The target is a TlpA family protein disulfide reductase from Bacteroidota.

Target sequence: MKQLTFIFLSLFCFSFAASGQKSVPDVNVKSLDGQSFNLKEYTSDPDKTYILDFWATWCSPCKKELDAISDYYEDWQAEYNVELIAVTIDNQRALPKVPGIVETKGWEYTIFAGNEEAMRTAFNFQTIPQTVIVKNGLIIFEHNGYVPGDEEELEEVMAKAKGGE

Starting minibinder sequence: QILLLIIYYKIQIKISKRKEESAERNVKQAQEQPEADDPDEQERQERELRRAQRALAAAKAAVAAVTIQFLLLLLYILE

Predicted complex (target, then binder):
Amino acid sequence: MKQLTFIFLSLFCFSFAASGQKSVPDVNVKSLDGQSFNLKEYTSDPDKTYILDFWATWCSPCKKELDAISDYYEDWQAEYNVELIAVTIDNQRALPKVPGIVETKGWEYTIFAGNEEAMRTAFNFQTIPQTVIVKNGLIIFEHNGYVPGDEEELEEVMAKAKGGE
Amino acid sequence: QILLLIIYYKIQIKISKRKEESAERNVKQAQEQPEADDPDEQERQERELRRAQRALAAAKAAVAAVTIQFLLLLLYILE
């Protein structure tokens, strides 16, 4: 009884110990003018840090997060060599609204559009906002949702990636 | 070692409970966000609320699962 229980627990725990950092998925997105990009290739520069921020025009907490980050983004670019890529999951009907929102809010992010189901599946998220930090082709941080102050953790991760790499 | 497993499960329980709390906030935020201007975007908000509710249900199940695994470990130790 004890040996069978220990063997079962050991096998079960061994299965969970194999988790590691994930590479960026091999998925395509488009710029607002329709040019196609592969996210794995786009985020491959080892000298840069990338933030992938999945959002939509109908997502109020997404826009609150991107607004909060916009107060710091120029400083982050200078300090951490970071590029924020705001990937909208809006459908074709809503995509024409995106340029106006970006202009009105004064966001200076890279803006891509991704297919909703492809992005949710590839990056394994249920809800937006979803925030992902990439360094050296690896996802080093993931955060789902937004509350004011969450942007401080993003900076901590970028600082560790700069100093530890 | 058994002590390391106890520490591991206590950490996993804490992580899973924090994920449940985040999922609860996501449901509340989805319920409280301003209604979008057009019906298609309103439908997307409603779908997002349902996704948040399913994510909360999954997070609650994950807390239960890791808690049961920890209790099984404790029973093994007492044997």
């Amino acid at each position: 009884m004890k040996q069978l229980t220990f063997i079962f627990l050991s096998l079960f725990c061994f299965s969970f110990a194999a988790s590691g950092q994930k590479s960026v998925p091999d998925v395509n997105v488009k710029s607002l003018d329709g040019q196609s990009f592969n996210l794995k290739e786009y985020t491959s520069d080892p000298d840069k840090t990338y933030i992938l921020d999945f959002w939509a025009t109908w997502c109020s907490p997404c826009k609150k997060e991107l607004d909060a980050i916009s107060d710091y983004y120029e400083d982050w670019q200078a300090e951490y060599n970071v590029e924020l890529i705001a990937v909208t999951i809006d459908n074709q009907r809503a995509l024409p609204k995106v340029p106006g929102i970006v202009e009105t809010k004064g966001w200076e992010y890279t803006i891509f559009a991704g297919n909703e189901e492809a992005m949710r599946t590839a990056f394994n998220f249920q809800t937006i906002p979803q925030t992902v930090i990439v360094k050296n082709g690896l996802i080093i941080f993931e955060h789902n949702g937004y509350v004011p102050g969450d942007e401080e953790e993003l900076e901590e991760v970028m600082a560790k990636a700069k100093g530890g790499e | 070692q058994i002590l390391l497993l106890i520490i591991y499960y206590k950490i996993q329980i804490k992580i899973s409970k924090r994920k449940e709390e985040s999922a609860e906030r996501n449901v509340k935020q989805a319920q409280e966000q301003p209604e979008a201007d057009d019906p298609d975007e309103q439908e997307r908000q409603e779908r997002e609320l349902r996704r948040a509710q399913r994510a909360l249900a999954a997070a609650k199940a994950a807390v239960a699962a890791v808690t049961i695994q920890f209790l099984l470990l404790l029973l093994y130790i007492l044997e």

All structures and binding effects here are predicted rather than measured, and could be mistaken.

The first variant makes two edits in the binder's second helix, Ala52Val and Tyr76Asn. Ala52 grazes target Thr127, while Tyr76 lies against target Lys2 and Phe6. The variant ranks lower, so the starting design remains the current lead. Val52 sits more snugly on Thr127, but Asn76 finds no lasting partner. Losing the aromatic surface is a plausible cause, though valine may contribute.

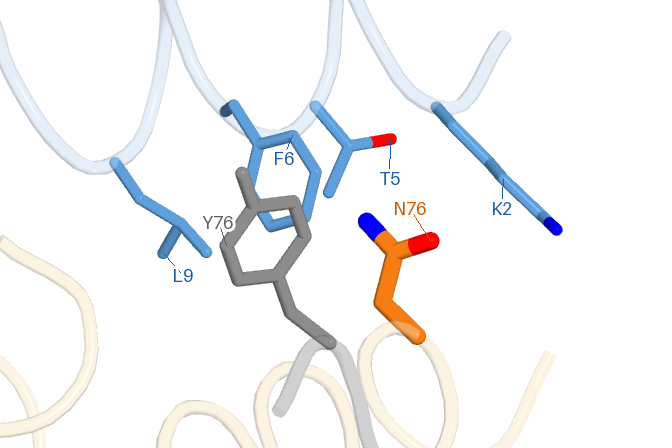
Tyr76Asn near target Lys2, Thr5, Phe6 and Leu9, with the old side chain gray, the new one orange and target residues blue. The close-ups each come from a single predicted structure, whose polar contacts are dashed; the description keeps to bonds found in a majority of the models.

Next come Arg51Lys and Tyr76Phe. Arg51, also in the second helix, forms a salt bridge with target Glu117 and leans on target Arg120 and Gln126; Tyr76 covers target Lys2 and Phe6. Predicted affinity decreases. Lys51 pairs with target Glu116 instead and leaves Gln126, while Phe76 shifts to target Thr5. Both substitutions are conservative, yet both change partners, so either could be responsible.

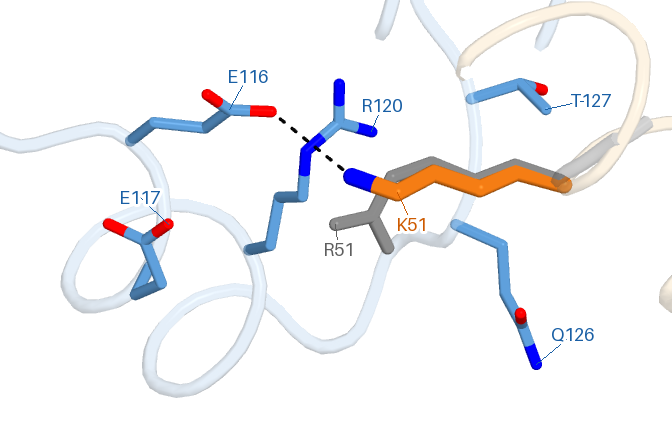
Arg51Lys beside target Glu116, Glu117, Arg120 and Gln126.

Tyr9Leu and Gln29Arg alter the first helix, where Tyr9 rests on target Cys13 and Gln29 hydrogen bonds to the backbone of target Tyr146. This variant ranks far lower. It cannot be placed reliably on the target, so its contacts are unknown. A long, charged arginine may be a poor substitute for glutamine's backbone bond, but that is conjecture.

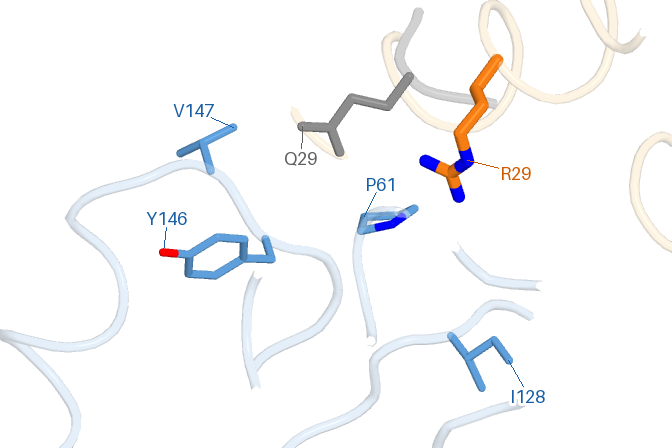
Gln29Arg with target Pro61, Ile128, Tyr146 and Val147.

Another variant combines Ser22Gln and Arg44Met. Ser22, in the first helix, only just reaches target Asn144. Arg44, in the second, lies on target Trp58 and pairs with target Glu116. The variant is predicted to bind better and becomes the current lead. Gln22 packs against Asn144 and hydrogen bonds to its backbone, probably thanks to its extra length. Met44 keeps the Trp58 contact, while binder Arg47 takes over Glu116 and binder Asp40 gains a salt bridge to target Arg93. Either edit could supply the gain.

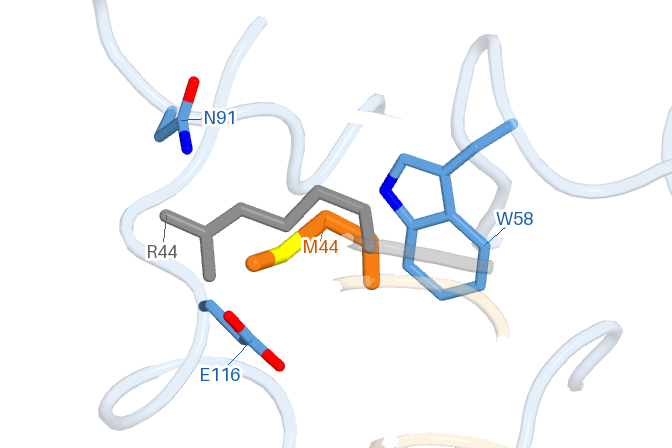
Arg44Met near target Trp58, Asn91 and Glu116.

On that background come Glu41Gly and Arg54Glu, both in the second helix. Glu41 now rests on target Trp58, and Arg54 has no regular partner. Predicted affinity increases, and the current lead takes on both edits. Gly41 hardly meets Trp58, Glu54 makes no stable contact, and binder Tyr9 settles onto target Cys13 again. These contacts do not readily explain the improvement.

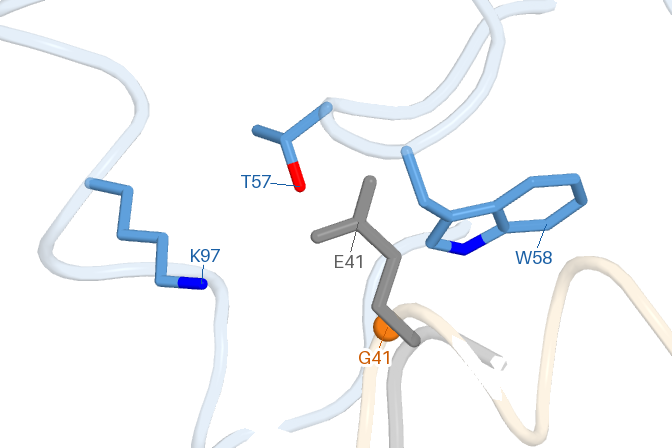
Glu41Gly beside target Thr57, Trp58 and Lys97.

Arg25Leu, in the first helix, is paired with the reversion Met44Arg. Arg25 brushes target Val147, and Met44 lies on target Trp58. The ranking is about the same, leaving the current lead in place. Leu25 packs against Val147. Arg44 keeps Trp58 and recovers target Glu116, but sits near the like charge of target Arg93, and binder Gln22 loses its packing on target Asn144. Gains and losses may cancel.

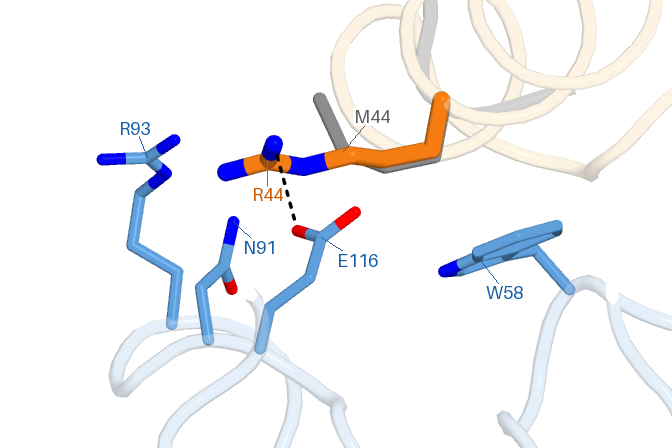
Met44Arg among target Trp58, Asn91, Arg93 and Glu116.

The next edits are Glu24Lys and Asp40Asn. Glu24, in the first helix, has no consistent target contact; Asp40, early in the second, pairs with target Arg93. Predicted binding is essentially unchanged. Lys24 also stays clear, while Asn40 hydrogen bonds to target Asn91 and rests against Arg93, which probably compensates for the lost salt bridge.

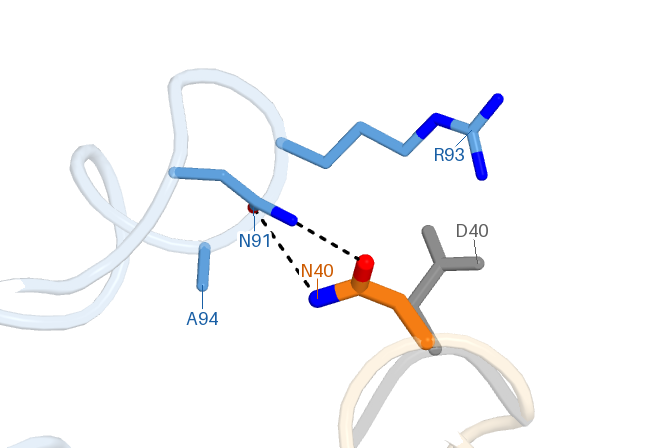
Asp40Asn near target Asn91, Arg93 and Ala94.

Glu35Pro changes a loop residue that stays off the target, and Gln69His changes a second-helix residue lying on target Phe12. The variant ranks level with the current lead. Pro35 makes no lasting contact, and His69 touches target Phe8 as well as Phe12. The added aromatic contact brings no evident benefit in this pairing.

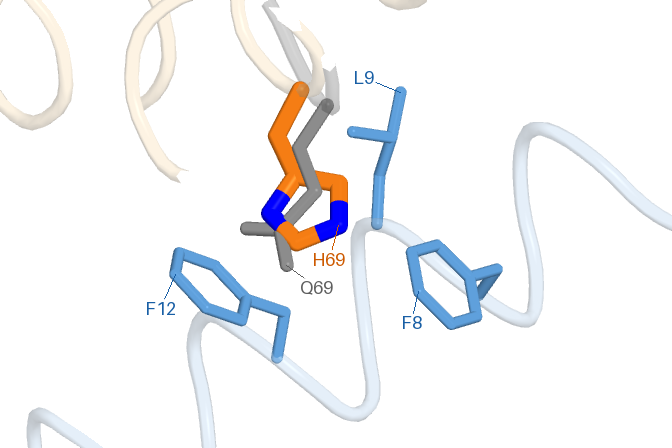
Gln69His with target Phe8, Leu9 and Phe12.

Tyr8Val comes with Arg47Lys. Tyr8, in the first helix, covers target Cys13 and Phe16. Arg47 pairs with target Glu116 but is also close to the positive target Arg120. Predicted affinity holds about steady. Val8 retains only Cys13, and Lys47 disengages while binder Arg51 picks up Glu116. That handover may explain why Arg47 is not missed.

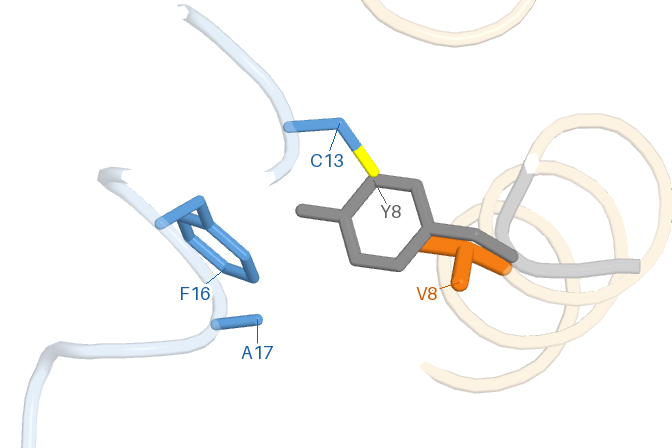
Tyr8Val beside target Cys13, Phe16 and Ala17.

Asp38Lys and Glu48Ile each replace an acid. Asp38, in the loop, forms a salt bridge with target Lys97. Glu48, in the second helix, packs against target Trp58 and Thr127, pairs with target Arg120 and hydrogen bonds to the backbone of target Ile128. The variant is predicted to bind far worse. No dependable bound arrangement emerges. Lysine would probably repel Lys97, and isoleucine can make neither of Glu48's polar bonds, so both edits are suspect.

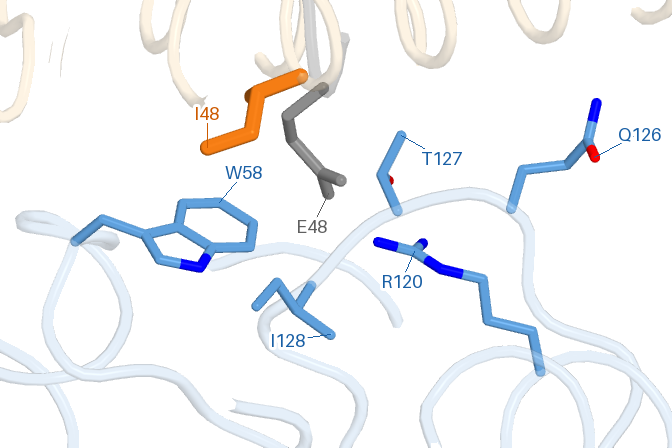
Glu48Ile, with the variant laid onto the earlier design's pose, near target Trp58, Arg120, Thr127 and Ile128.

Met44Phe is then combined with Arg51Lys. Met44 rests on target Trp58; Arg51 pairs with target Glu117 and lies along target Arg120. Together they are predicted to impair binding. Phe44 contacts Trp58 and target Asn91, whereas Lys51 has no salt bridge and remains beside the positive Arg120. Both Lys51 variants lose Glu117 and rank lower, suggesting that arginine's reach matters, although neither isolates the edit.

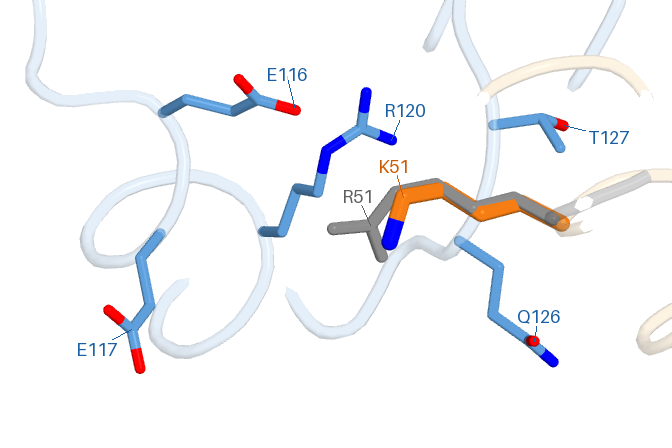
Arg51Lys near target Glu116, Glu117, Arg120 and Gln126.

Tyr8Ile and Glu79Gln lie near opposite ends of the binder. Tyr8 contacts target Cys13 and Phe16, while the terminal Glu79 holds target Lys2 through packing, a salt bridge and a backbone hydrogen bond. The ranking hardly moves. Ile8 keeps only Cys13, binder Tyr9 loses its own contact there, and Gln79 lets go of Lys2. These interactions apparently contribute little.

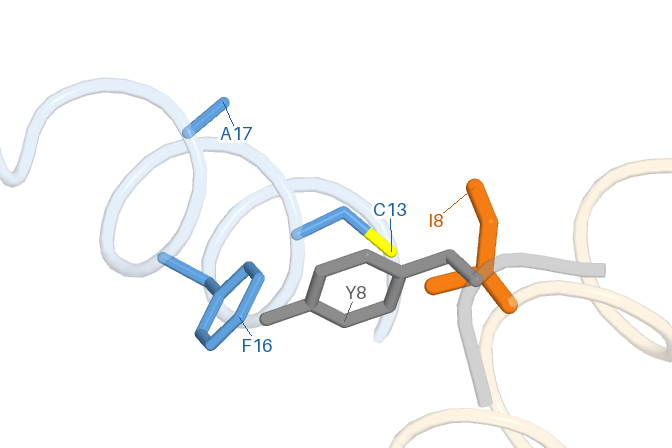
Tyr8Ile with target Cys13, Phe16 and Ala17.

Ala52Phe and Leu72Ala swap bulk along the second helix. Ala52 grazes target Thr127, and Leu72 just brushes target Leu9. Predicted affinity decreases sharply. Phe52 packs against Thr127, Ala72 has no steady partner, and the surrounding contacts rearrange. Binder Glu48 ends up near the like-charged target Glu116, while binder Gln22 and Ala55 lose their packing on target Asn144 and Gln126, respectively. The ring may be forcing the helix out of position, though losing Leu72 could also destabilize the binder.

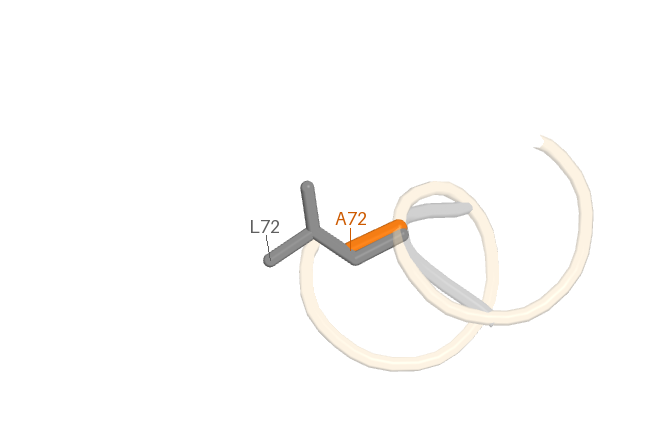
Leu72Ala, with the old binder laid onto the new pose and no target residue close enough to draw.

Asp40Asn returns alongside Arg47Gln, changing the residues that pair with target Arg93 and Glu116, respectively. Predicted binding stays about the same. Asn40 again bonds to target Asn91, Gln47 disengages, and binder Arg51 covers Glu116. Binder Tyr8 and Tyr9 also slip off target Cys13. Neither original salt bridge seems essential when other contacts can stand in.

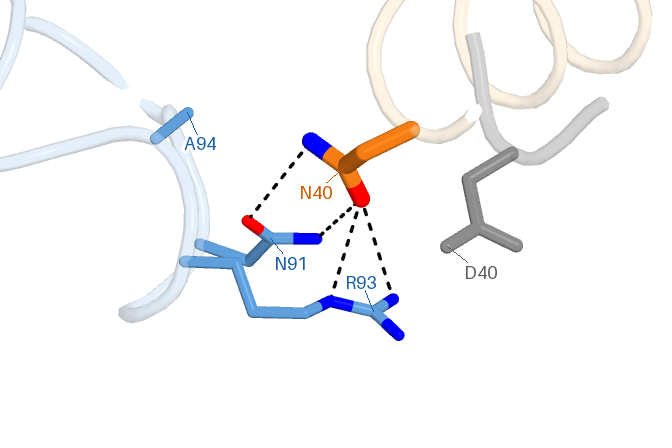
Asp40Asn beside target Asn91, Arg93 and Ala94.

Asn26Leu is tested with Tyr76Phe. Asn26, in the first helix, hydrogen bonds to target Asn144, and Tyr76 lies on target Lys2 and Phe6. This variant ranks lower. Leu26 cannot form that bond and only skims target Thr127, Asn144 and Gly145, while binder Gln22 loses its packing on Asn144. Phe76 scarcely reaches target Thr5. Every Tyr76 replacement has lost Lys2 and Phe6 and ranked lower, which hints at a preference for tyrosine, though each came with another edit.

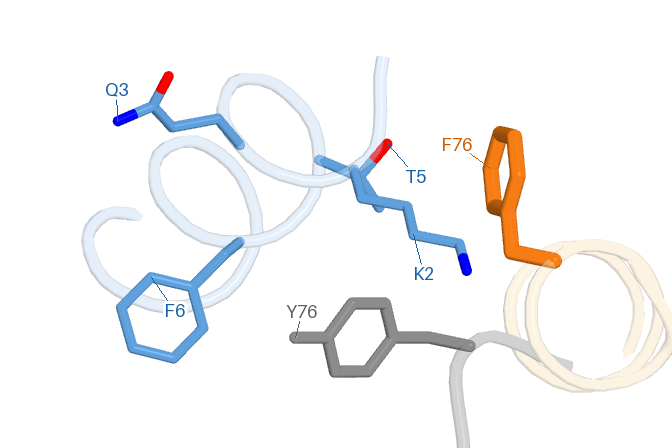
Tyr76Phe near target Lys2, Gln3, Thr5 and Phe6.

Ala55Phe and Leu73Tyr put aromatic rings in the second helix, where Ala55 meets target Gln126 and Leu73 meets target Leu9. The pair is predicted to bind worse. Both contacts survive, and Tyr73 adds target Phe6, so the contacts give no clear reason. A large hydrophobic ring may simply suit the polar Gln126 less well than alanine does.

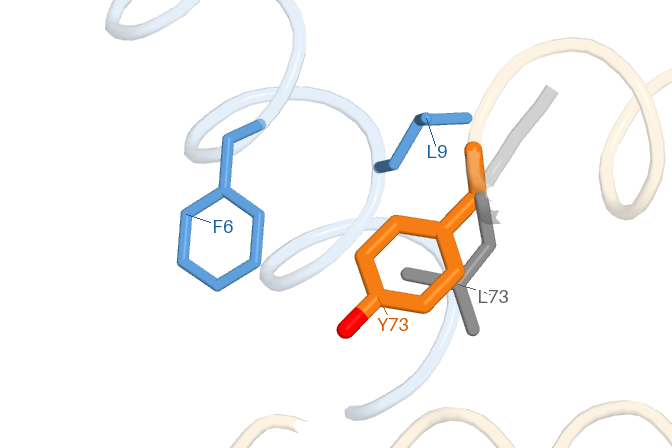
Leu73Tyr with target Phe6 and Leu9.

Ala52Ser and Leu73Phe change a light contact with target Thr127 and a closer one with target Leu9. Predicted affinity shows no clear change. Ser52 grazes Thr127 as alanine did, consistent with a site that prefers small residues. Phe73 leaves Leu9, and binder Tyr9 and Gln69 lose target Cys13 and Phe12, respectively, again suggesting that these contacts are dispensable.

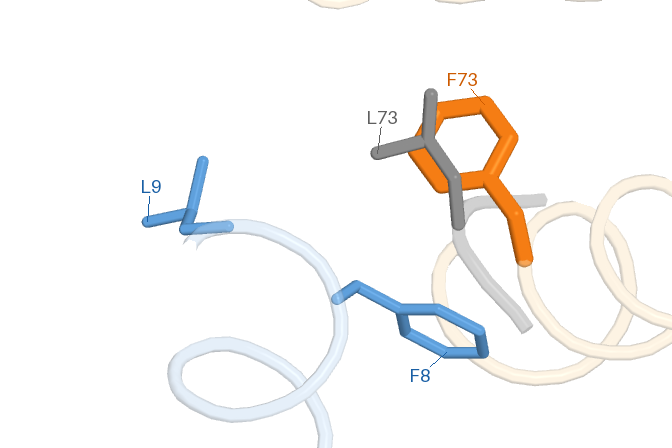
Leu73Phe beside target Phe8 and Leu9.

Gln33Asn and Glu79Asp each shorten a side chain by one carbon. Gln33, in the loop, packs against target Ser60 and Pro61 and hydrogen bonds to the Ser60 backbone; Glu79 holds target Lys2. The edits are predicted to impair binding. Asn33 loses the hydrogen bond and only skims both residues, while Asp79 stays on Lys2 without the salt bridge. Since Gln79 gave up Lys2 entirely in a variant that held its rank, the shorter reach at position 33 is the likelier cause.

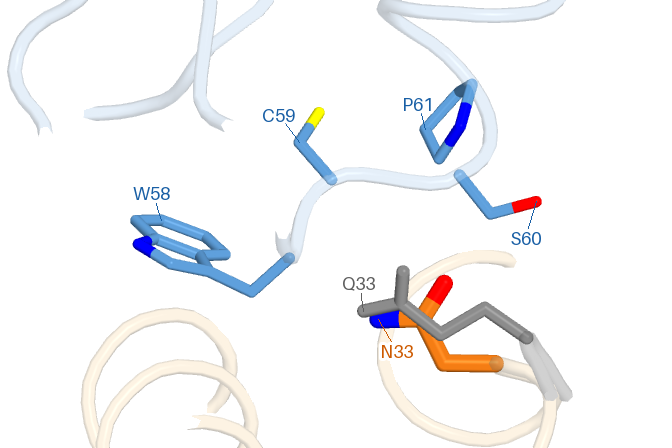
Gln33Asn near target Trp58, Cys59, Ser60 and Pro61.

The best design overall is the current lead, carrying Ser22Gln, Glu41Gly, Arg44Met and Arg54Glu. It ranks far higher than the start, and its interface is modelled with confidence.

Final sequence: QILLLIIYYKIQIKISKRKEEQAERNVKQAQEQPEADDPDGQEMQERELRRAQEALAAAKAAVAAVTIQFLLLLLYILE

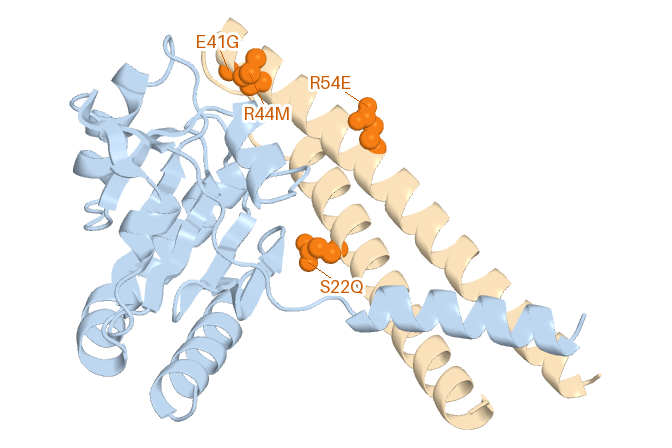
The final complex, with the target pale blue, the binder pale orange and side chains that differ from the start shown as orange spheres.

With the caution that edits were always tested in pairs, the predictions favor a binder whose polar side chains reach the target's backbone: glutamine at 22 for Asn144, at 29 for Tyr146 and at 33 for Ser60, with Asn26 also bonding to Asn144. In the second helix they favor Glu48 against target Arg120 and Ile128, and Arg51 against target Glu117. Target Trp58 is covered by binder Met44, Glu48 and the unedited Gln45, although arginine at 44 also appears workable. Binder Asp38 complements target Lys97, and Tyr76 is the preferred residue against target Lys2 and Phe6.

Binder positions 8, 24, 35, 40, 47 and 69 look tolerant of the changes tried. The predictions argue against bulk at 52 and 55, lysine at 51 or 38, arginine at 29, a shorter side chain at 33, and hydrophobic replacements for the hydrogen-bonding residues at 26 and 48.